Scientist: The target is a YokE-like PH domain-containing protein from unclassified Candidatus Bathyarchaeota: MPIENYLLPGEKILFWSDFQVAYSEARYKVYITNLRLLLYNETGLVFKKEEIITESFRQITGLQFTEQGTLNKKGVLKFSSNKGEVQLSGPVNGMRGLFKAIQKQTIDPYPRNTRDEQDYK

The starting nanobody, numbered sequentially along its chain, is: QVQLVESGGGMVQPGGSLRLSCAASGFTFKDYSMSWVRRAPGKGPEWVSTINTDGSYASYADSVKGRFTISRDNAKNTLYLQMNSLKPEDTALYYCTASEFGGGRSYLDDDTYWGQGTQVTVSS

Computed backbone of the complex, before any changes:
């Protein structure tokens, strides 16, 4: 995956989304690593442009999830970081899953999973 | 009517090989990330491997890296696990799982389908 070119040494992808999130005026694939949340976008046909937005889990505060709509429900995820306020939106079930995945990383200040600890060696 | 049916398990000596298959039906297979998870006797579930929707990326637990290979055939709605250099500690019930919204070792239980499992036993 192209996102691998932007990983730090020893950084591993723990989760990748199969949906896109809306942020500002663009859409991004979402990755959760052992260190941070990554938003990735690639545009263009011949001259491709990549955009990557990163948020360290240590800097995420005030994580909130809300649902909007009735038939075609939308999930909205909000949080604060050193860089300001972040709002992401997308399919409600995918966004709820993303909220739980981020919350899991921010509740544990030592990014260690006993089943997955061997993967960090 | 979602179904995940694992097969290919059995008894094998240490150092042997097995190929597990998981036949999927009742959903659009190509839109799902797929995983293998195993349960050894007396233990909870242990993630083994995950492959993304088009098979372009796969990840593995350190305990199986270099010995196991996950693959998928989207035309046949089938997930595979090739297991080489098997060890007694690989003895477990192996489950196939499907997740609609994403993949990886940190899966989302609410959106995950599970098969019934196939038994792999490695003993001398």
């Amino acid at each position: 995956m192209p996102i691998e070119n932007y990983l730090l040494p020893g950084e591993k992808i723990l989760f990748w989304s199969d949906f896109q999130v809306a942020y500002s005026e663009a859409r991004y694939k979402v990755y959760i690593t052992n260190l941070r949340l990554l938003l990735y976008n690639e545009t263009g046909l011949v001259f491709k442009k990549e955009e990557i937005i990163t948020e360290s889990f240590r800097q995420i505060t005030g994580l909130q999830f809300t649902e909007q709509g009735t038939l075609n429900k939308k999930g909205v995820l909000k949080f604060s970081s050193n860089k300001g306020e972040v709002q992401l939106s997308g399919p409600v079930n995918g966004m709820r899953g993303l909220f739980k995945a981020i919350q899991k990383q921010t509740i544990d200040p030592y990014p260690r999973n006993t089943r997955d600890e061997q993967d960090y060696k | 009517q979602v179904q995940l049916v694992e097969s290919g398990g059995g008894m094998v000596q240490p150092g042997g090989s097995l190929r597990l298959s998981c036949a999927a039906s009742g959903f659009t297979f190509k839109d799902y990330s797929m995983s293998w998870v195993r349960r050894a006797p007396g233990k909870g579930p242990e993630w083994v491997s995950t492959i993304n929707t088009d098979g372009s990326y796969a990840s593995y637990a350190d305990s199986v890296k270099g010995r196991f290979t996950i693959s998928r055939d989207n035309a046949k709605n089938t997930l595979y696990l090739q297991m080489n250099s098997l060890k007694p500690e690989d003895t477990a019930l192996y489950y196939c799982t499907a997740s609609e919204f994403g993949g990886g070792r940190s899966y989302l239980d609410d959106d995950t389908y599970w098969g019934q499992g196939t038994q792999v036993t490695v003993s001398s």

Colleague: All structures and binding effects here are computed estimates, untested by experiment.

Scientist: The first design changes the binder's isoleucine 51 to leucine, phenylalanine 101 to lysine and glycine 103 to phenylalanine. On the target, Ile51 grazes Trp16, Phe101 packs against Phe19, Asn93 and Gly94, and the backbones of Phe101 and Gly103 hydrogen-bond to Asp18 and Trp16 respectively. Where does it land relative to the start?

Colleague: Far below it in the predictions, with no reliable binding arrangement. Losing an aromatic contact while crowding a backbone pairing may unsettle the CDR3 loop.

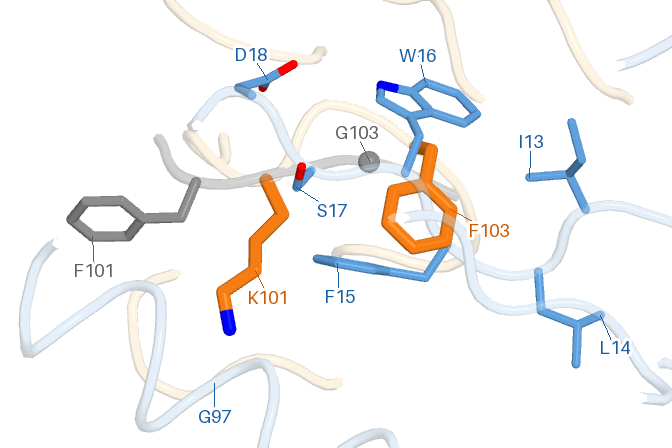
Phenylalanine 101 to lysine and glycine 103 to phenylalanine near target Trp16 and Asp18, with old side chains gray, new ones orange and target residues blue. In every panel, a dashed line is a polar contact in that particular model; the text follows the consensus of the predictions, so the two can differ.

Scientist: What affinity change is expected from asparagine 52 to proline with glycine 103 to methionine? Both original residues contact target Trp16.

Colleague: A large decrease, and the binder's placement is uncertain. Both edits restrict backbone freedom, which might spoil the fit around that tryptophan.

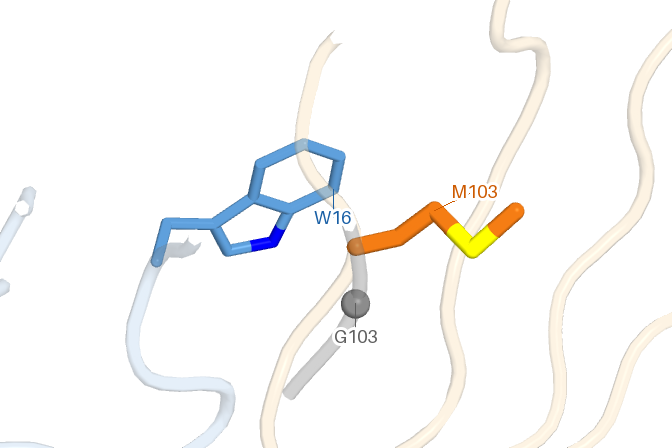
Glycine 103 to methionine beside target Trp16.

Scientist: Take isoleucine 51 to methionine, serine 99 to glycine and phenylalanine 101 to methionine. Ser99 brushes target Asp18, Phe101's backbone partner. Do these undermine what the start does well?

Colleague: Yes, severely, by prediction. No dependable complex emerges, so contacts cannot show which edit is responsible.

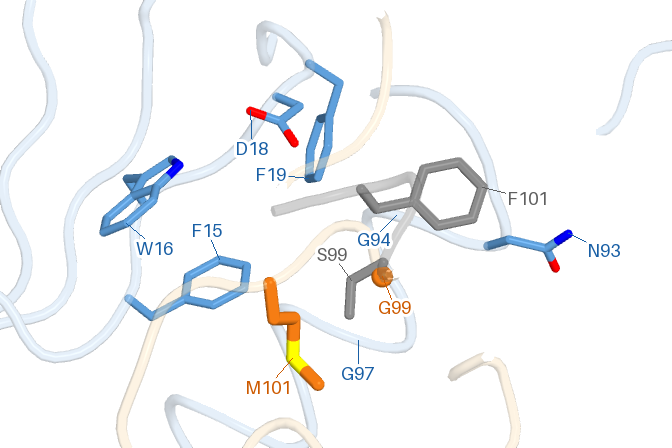
Phenylalanine 101 to methionine and serine 99 to glycine, overlaid on the earlier pose near target Asp18 and Phe19.

Scientist: Binder Arg105 pairs with target Leu14's backbone near the like-charged Lys12, and binder Leu108 rests on target Gly97. Where does arginine 105 to tyrosine with leucine 108 to asparagine land?

Colleague: Far below the start, as computed, without a trustworthy pose. Any relief of charge repulsion seems outweighed, perhaps by lost hydrophobic packing.

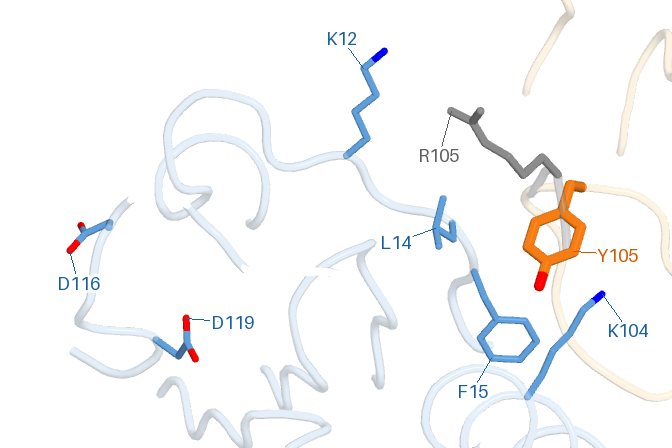
Arginine 105 to tyrosine near target Lys12, Leu14 and Phe15.

Scientist: Next come glycine 102 to tryptophan, arginine 105 to proline and aspartate 110 to glutamate. Gly102's backbone bonds to target Asp18, and Asp110 forms a salt bridge with target Lys100. What is the expected affinity change?

Colleague: A large increase, making this the best design so far, and all three edits carry forward. The pose shifts, and Trp102 nestles among target Phe15, Trp16, Ser17, Phe19, Val30, Ile32, Gly97 and Leu98, hydrogen-bonding to Gly94's backbone. Pro105 keeps the packing on target Leu14 but loses the backbone bond. Glu110 retains the salt bridge, while binder Asp62 loses its own with target Lys12. Filling a largely hydrophobic pocket probably helps, though no edit is isolated.

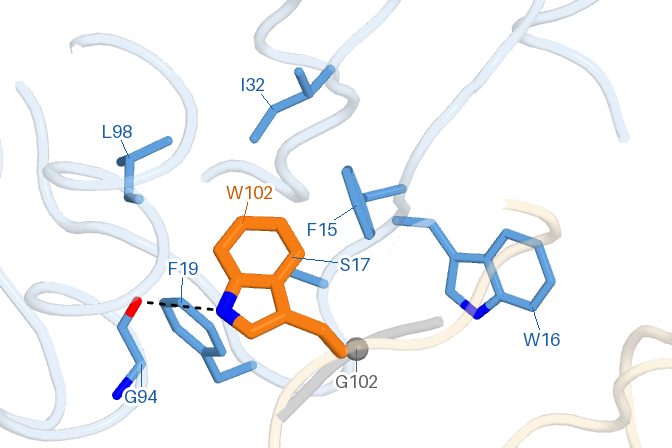
Glycine 102 to tryptophan with target Phe15, Phe19, Ile32 and Leu98.

Scientist: Does phenylalanine 101 to tyrosine with tryptophan 102 to glycine undermine that design? Phe101 now also reaches target Pro91.

Colleague: Yes, predicted binding falls sharply. Tyr101 gains a hydrogen bond to target Asn93 but loses Pro91, and Gly102 returns to bonding with target Asp18. The emptied pocket is a likely cause, though the tyrosine may contribute.

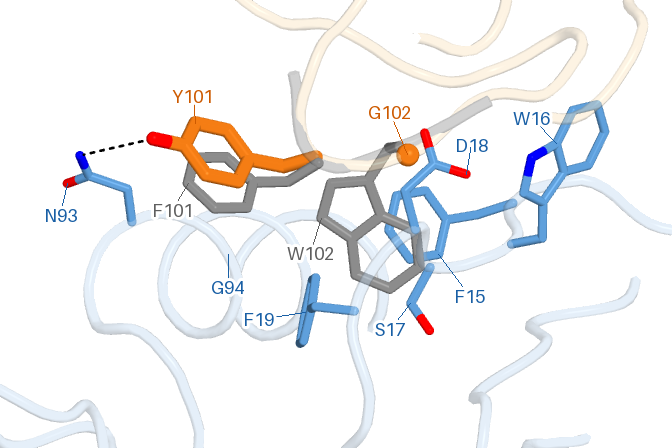
Phenylalanine 101 to tyrosine and tryptophan 102 to glycine near target Asp18, Phe19 and Asn93.

Scientist: Binder Gly104 and Ser106 only skim target Leu14 and Phe15. Where does glycine 104 to aspartate with serine 106 to arginine land against the best design so far?

Colleague: Far below it in the modelling, which finds no convincing placement. Charged groups may be hard to accommodate beside those nonpolar residues.

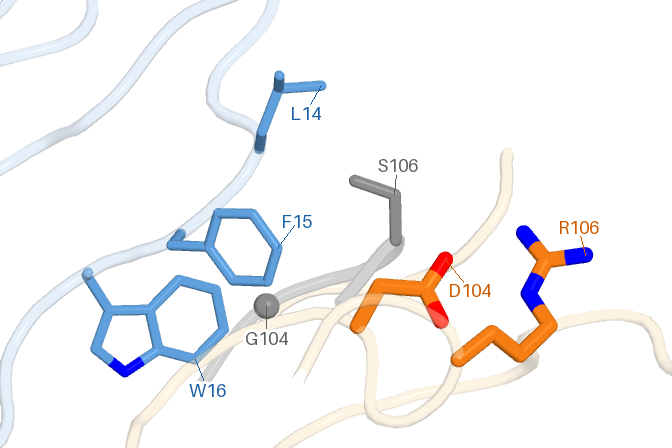
Glycine 104 to aspartate and serine 106 to arginine, overlaid on the earlier pose near target Leu14, Phe15 and Trp16.

Scientist: Consider serine 33 to methionine, phenylalanine 101 to leucine and glycine 103 to serine. Ser33, in CDR1, hydrogen-bonds to target Asp18, while the other two pair with the target's backbone. How is affinity expected to change?

Colleague: It drops steeply, and the pose is unresolved. Methionine lacks serine's hydroxyl, which could cost that bond to the aspartate.

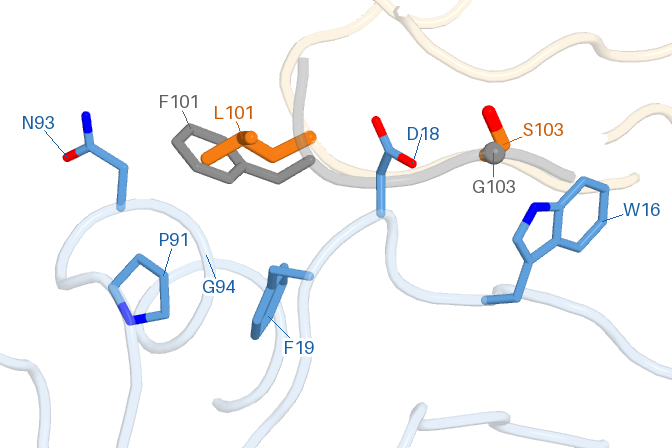
Phenylalanine 101 to leucine and glycine 103 to serine near target Trp16, Asp18 and Phe19.

Scientist: What about glycine 104 to phenylalanine, proline 105 to methionine and tyrosine 107 to methionine? Pro105 lies against target Leu14, and the others lightly touch target Phe15. Do they undermine the best design so far?

Colleague: Yes, the predicted loss is large, with no credible complex to inspect. Perhaps binder position 104 needs glycine's small size or flexibility.

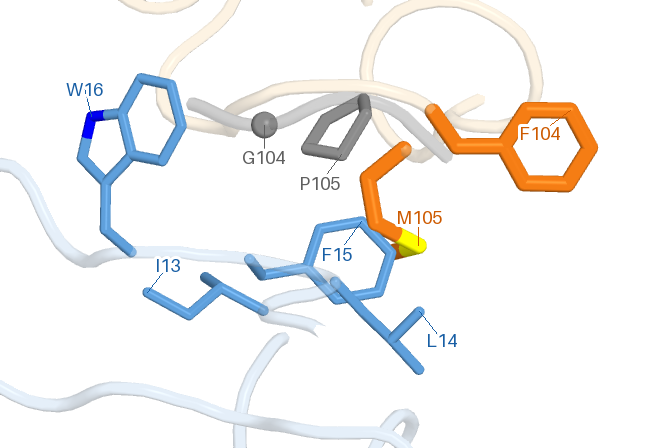
Proline 105 to methionine and glycine 104 to phenylalanine, overlaid on the earlier pose along target Ile13 to Trp16.

Scientist: Another design combines serine 33 to arginine, phenylalanine 101 to tyrosine and glycine 103 to phenylalanine, replacing residues bonded to target Asp18 and Trp16. Where does it land?

Colleague: Far below the best design so far, by prediction. Arg33 forms a salt bridge with target Asp18, and Phe103 keeps its backbone bond and adds packing. But the pose shifts: Tyr101 loses its backbone bond, and binder Thr50, Thr53 and Tyr57 each lose a contact. The added bulk plausibly displaces the binder.

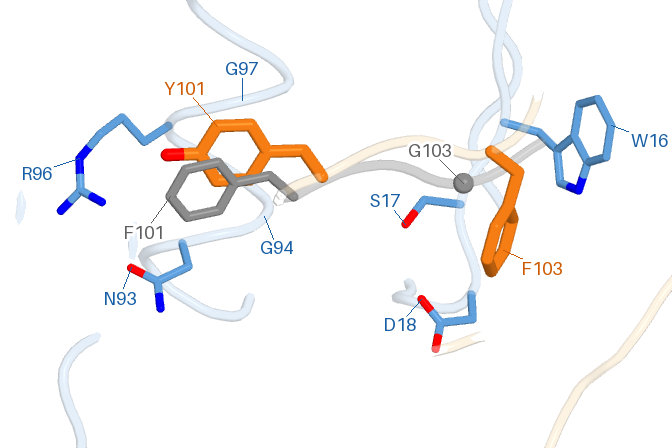
Phenylalanine 101 to tyrosine and glycine 103 to phenylalanine near target Trp16, Asp18 and Asn93, with the old binder overlaid on the new pose.

Scientist: In CDR2, Thr53 sits against target Asp18, Tyr57 contacts target Met1, Glu4 and Trp16, and Ser59 grazes that tryptophan. What affinity change is expected from threonine 53 to aspartate, tyrosine 57 to methionine and serine 59 to arginine?

Colleague: A large decrease, with no settled pose. Asp53 might repel target Asp18, and methionine cannot reproduce tyrosine's hydrogen bond to target Glu4.

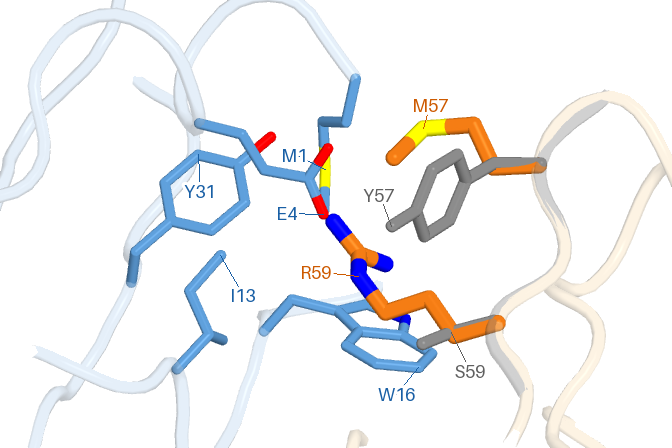
Tyrosine 57 to methionine and serine 59 to arginine, overlaid on the earlier pose near target Met1, Glu4 and Trp16.

Scientist: Does glycine 103 to valine with glutamate 110 to aspartate undermine the best design so far? The current residues engage target Trp16 and Lys100 respectively.

Colleague: Yes, heavily, according to the predictions. Both interactions survive, and Val103 packs against target Trp16 while binder Thr50 loses touch with it. Such modest changes don't explain the size of the drop.

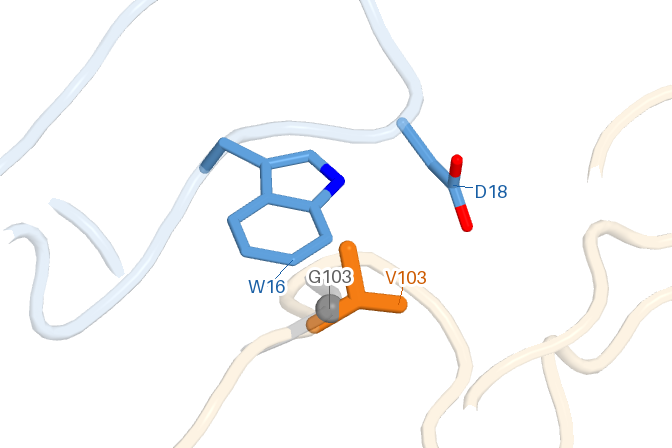
Glycine 103 to valine beside target Trp16 and Asp18.

Scientist: Returning to the partners of target Asp18 and Trp16, where does serine 33 to threonine, with phenylalanine 101 to leucine and glycine 103 to serine, land?

Colleague: Below the best design so far, as modelled. Thr33 and Ser103 both hydrogen-bond to target Asp18, but Leu101 misses target Pro91, and binder Thr53 and Tyr57 lose some packing. The earlier Met33 design differs only at that position and fares worse, suggesting a small hydroxyl-bearing residue suits it better.

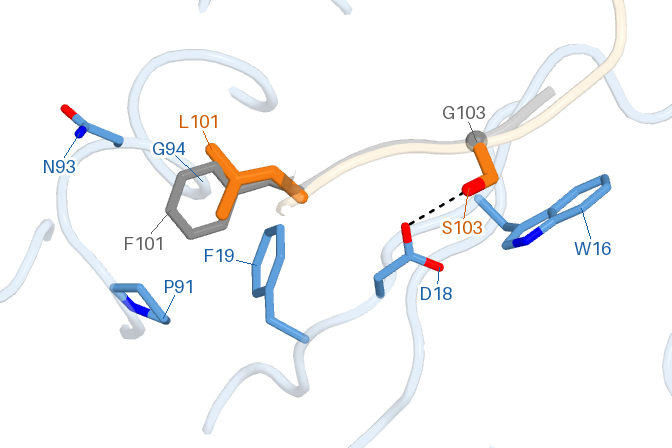
Phenylalanine 101 to leucine and glycine 103 to serine near target Trp16, Asp18 and Pro91.

Scientist: What affinity change is expected from proline 105 to methionine with tyrosine 107 to valine? Pro105 leans on target Leu14, and Tyr107 just reaches target Phe15.

Colleague: An increase, so both edits join the best design so far. Met105 restores the backbone hydrogen bond with target Leu14 and packs against Leu14 and Phe15, while Val107 only brushes target Tyr120. Methionine has the backbone NH that proline lacks, a plausible benefit, though valine may share the credit. Met105 also appears in the unfavorable design with Phe104 and Met107, so its neighbors seem to matter.

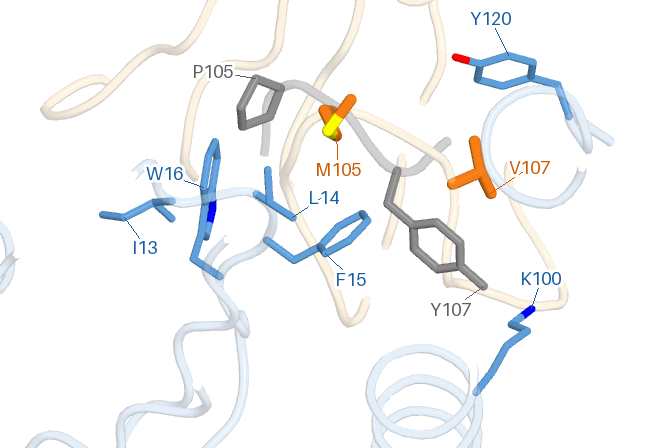
Proline 105 to methionine and tyrosine 107 to valine near target Leu14, Phe15 and Tyr120.

Scientist: Do phenylalanine 101 to methionine, methionine 105 to tyrosine and leucine 108 to tyrosine undermine that design? On the target, Phe101 covers Phe19 and Pro91, Met105 pairs with Leu14, and Leu108 touches Phe15, Lys100 and Ala101.

Colleague: Yes, predicted binding is far weaker, and no pose is reliable. Losing one ring and adding two elsewhere may disrupt the loop's fit.

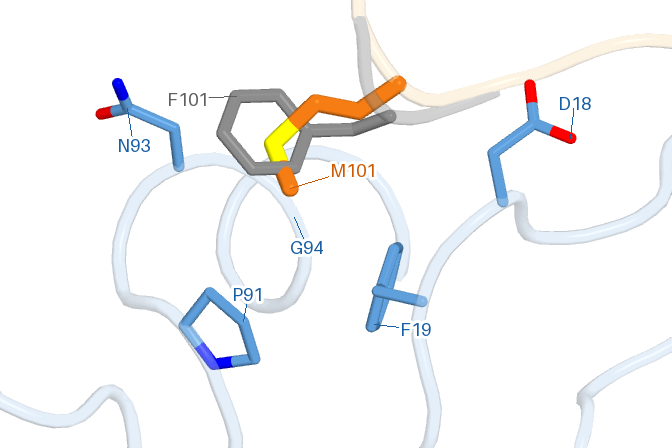
Phenylalanine 101 to methionine near target Phe19, Pro91 and Asn93.

Scientist: Which design is best overall?

Colleague: The one carrying Trp102, Met105, Val107 and Glu110, with a confidently modelled interface and far better predicted binding than the start: QVQLVESGGGMVQPGGSLRLSCAASGFTFKDYSMSWVRRAPGKGPEWVSTINTDGSYASYADSVKGRFTISRDNAKNTLYLQMNSLKPEDTALYYCTASEFWGGMSVLDEDTYWGQGTQVTVSS

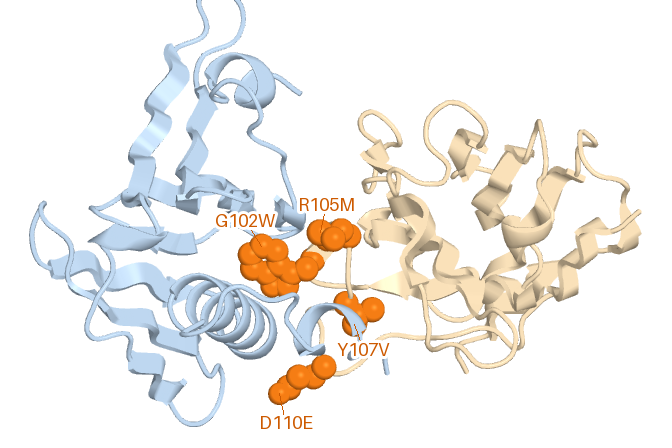
The whole final complex, with the target pale blue, the binder pale orange and side chains that differ from the start as orange spheres.

Scientist: What does this target want from a binder?

Colleague: The predictions favor a CDR3 whose backbone at 101, 103 and 105 pairs with target Asp18, Trp16 and Leu14, with tryptophan at 102 filling the pocket between strands and helix. Around it, they favor phenylalanine at 101, glycines at 103 and 104, and nonpolar methionine and leucine at 105 and 108. An acidic residue at 110 meets positive charge, target Arg96 in the final model and Lys100 earlier. Elsewhere, a small hydroxyl side chain at 33 suits target Asp18, and binder Thr50, Asn52 and Tyr57 surround target Trp16.

Because the edits come in groups, the cautions are inferences: avoid emptying the pocket, replacing Phe101, enlarging either glycine, or gaining a polar contact at the expense of existing packing.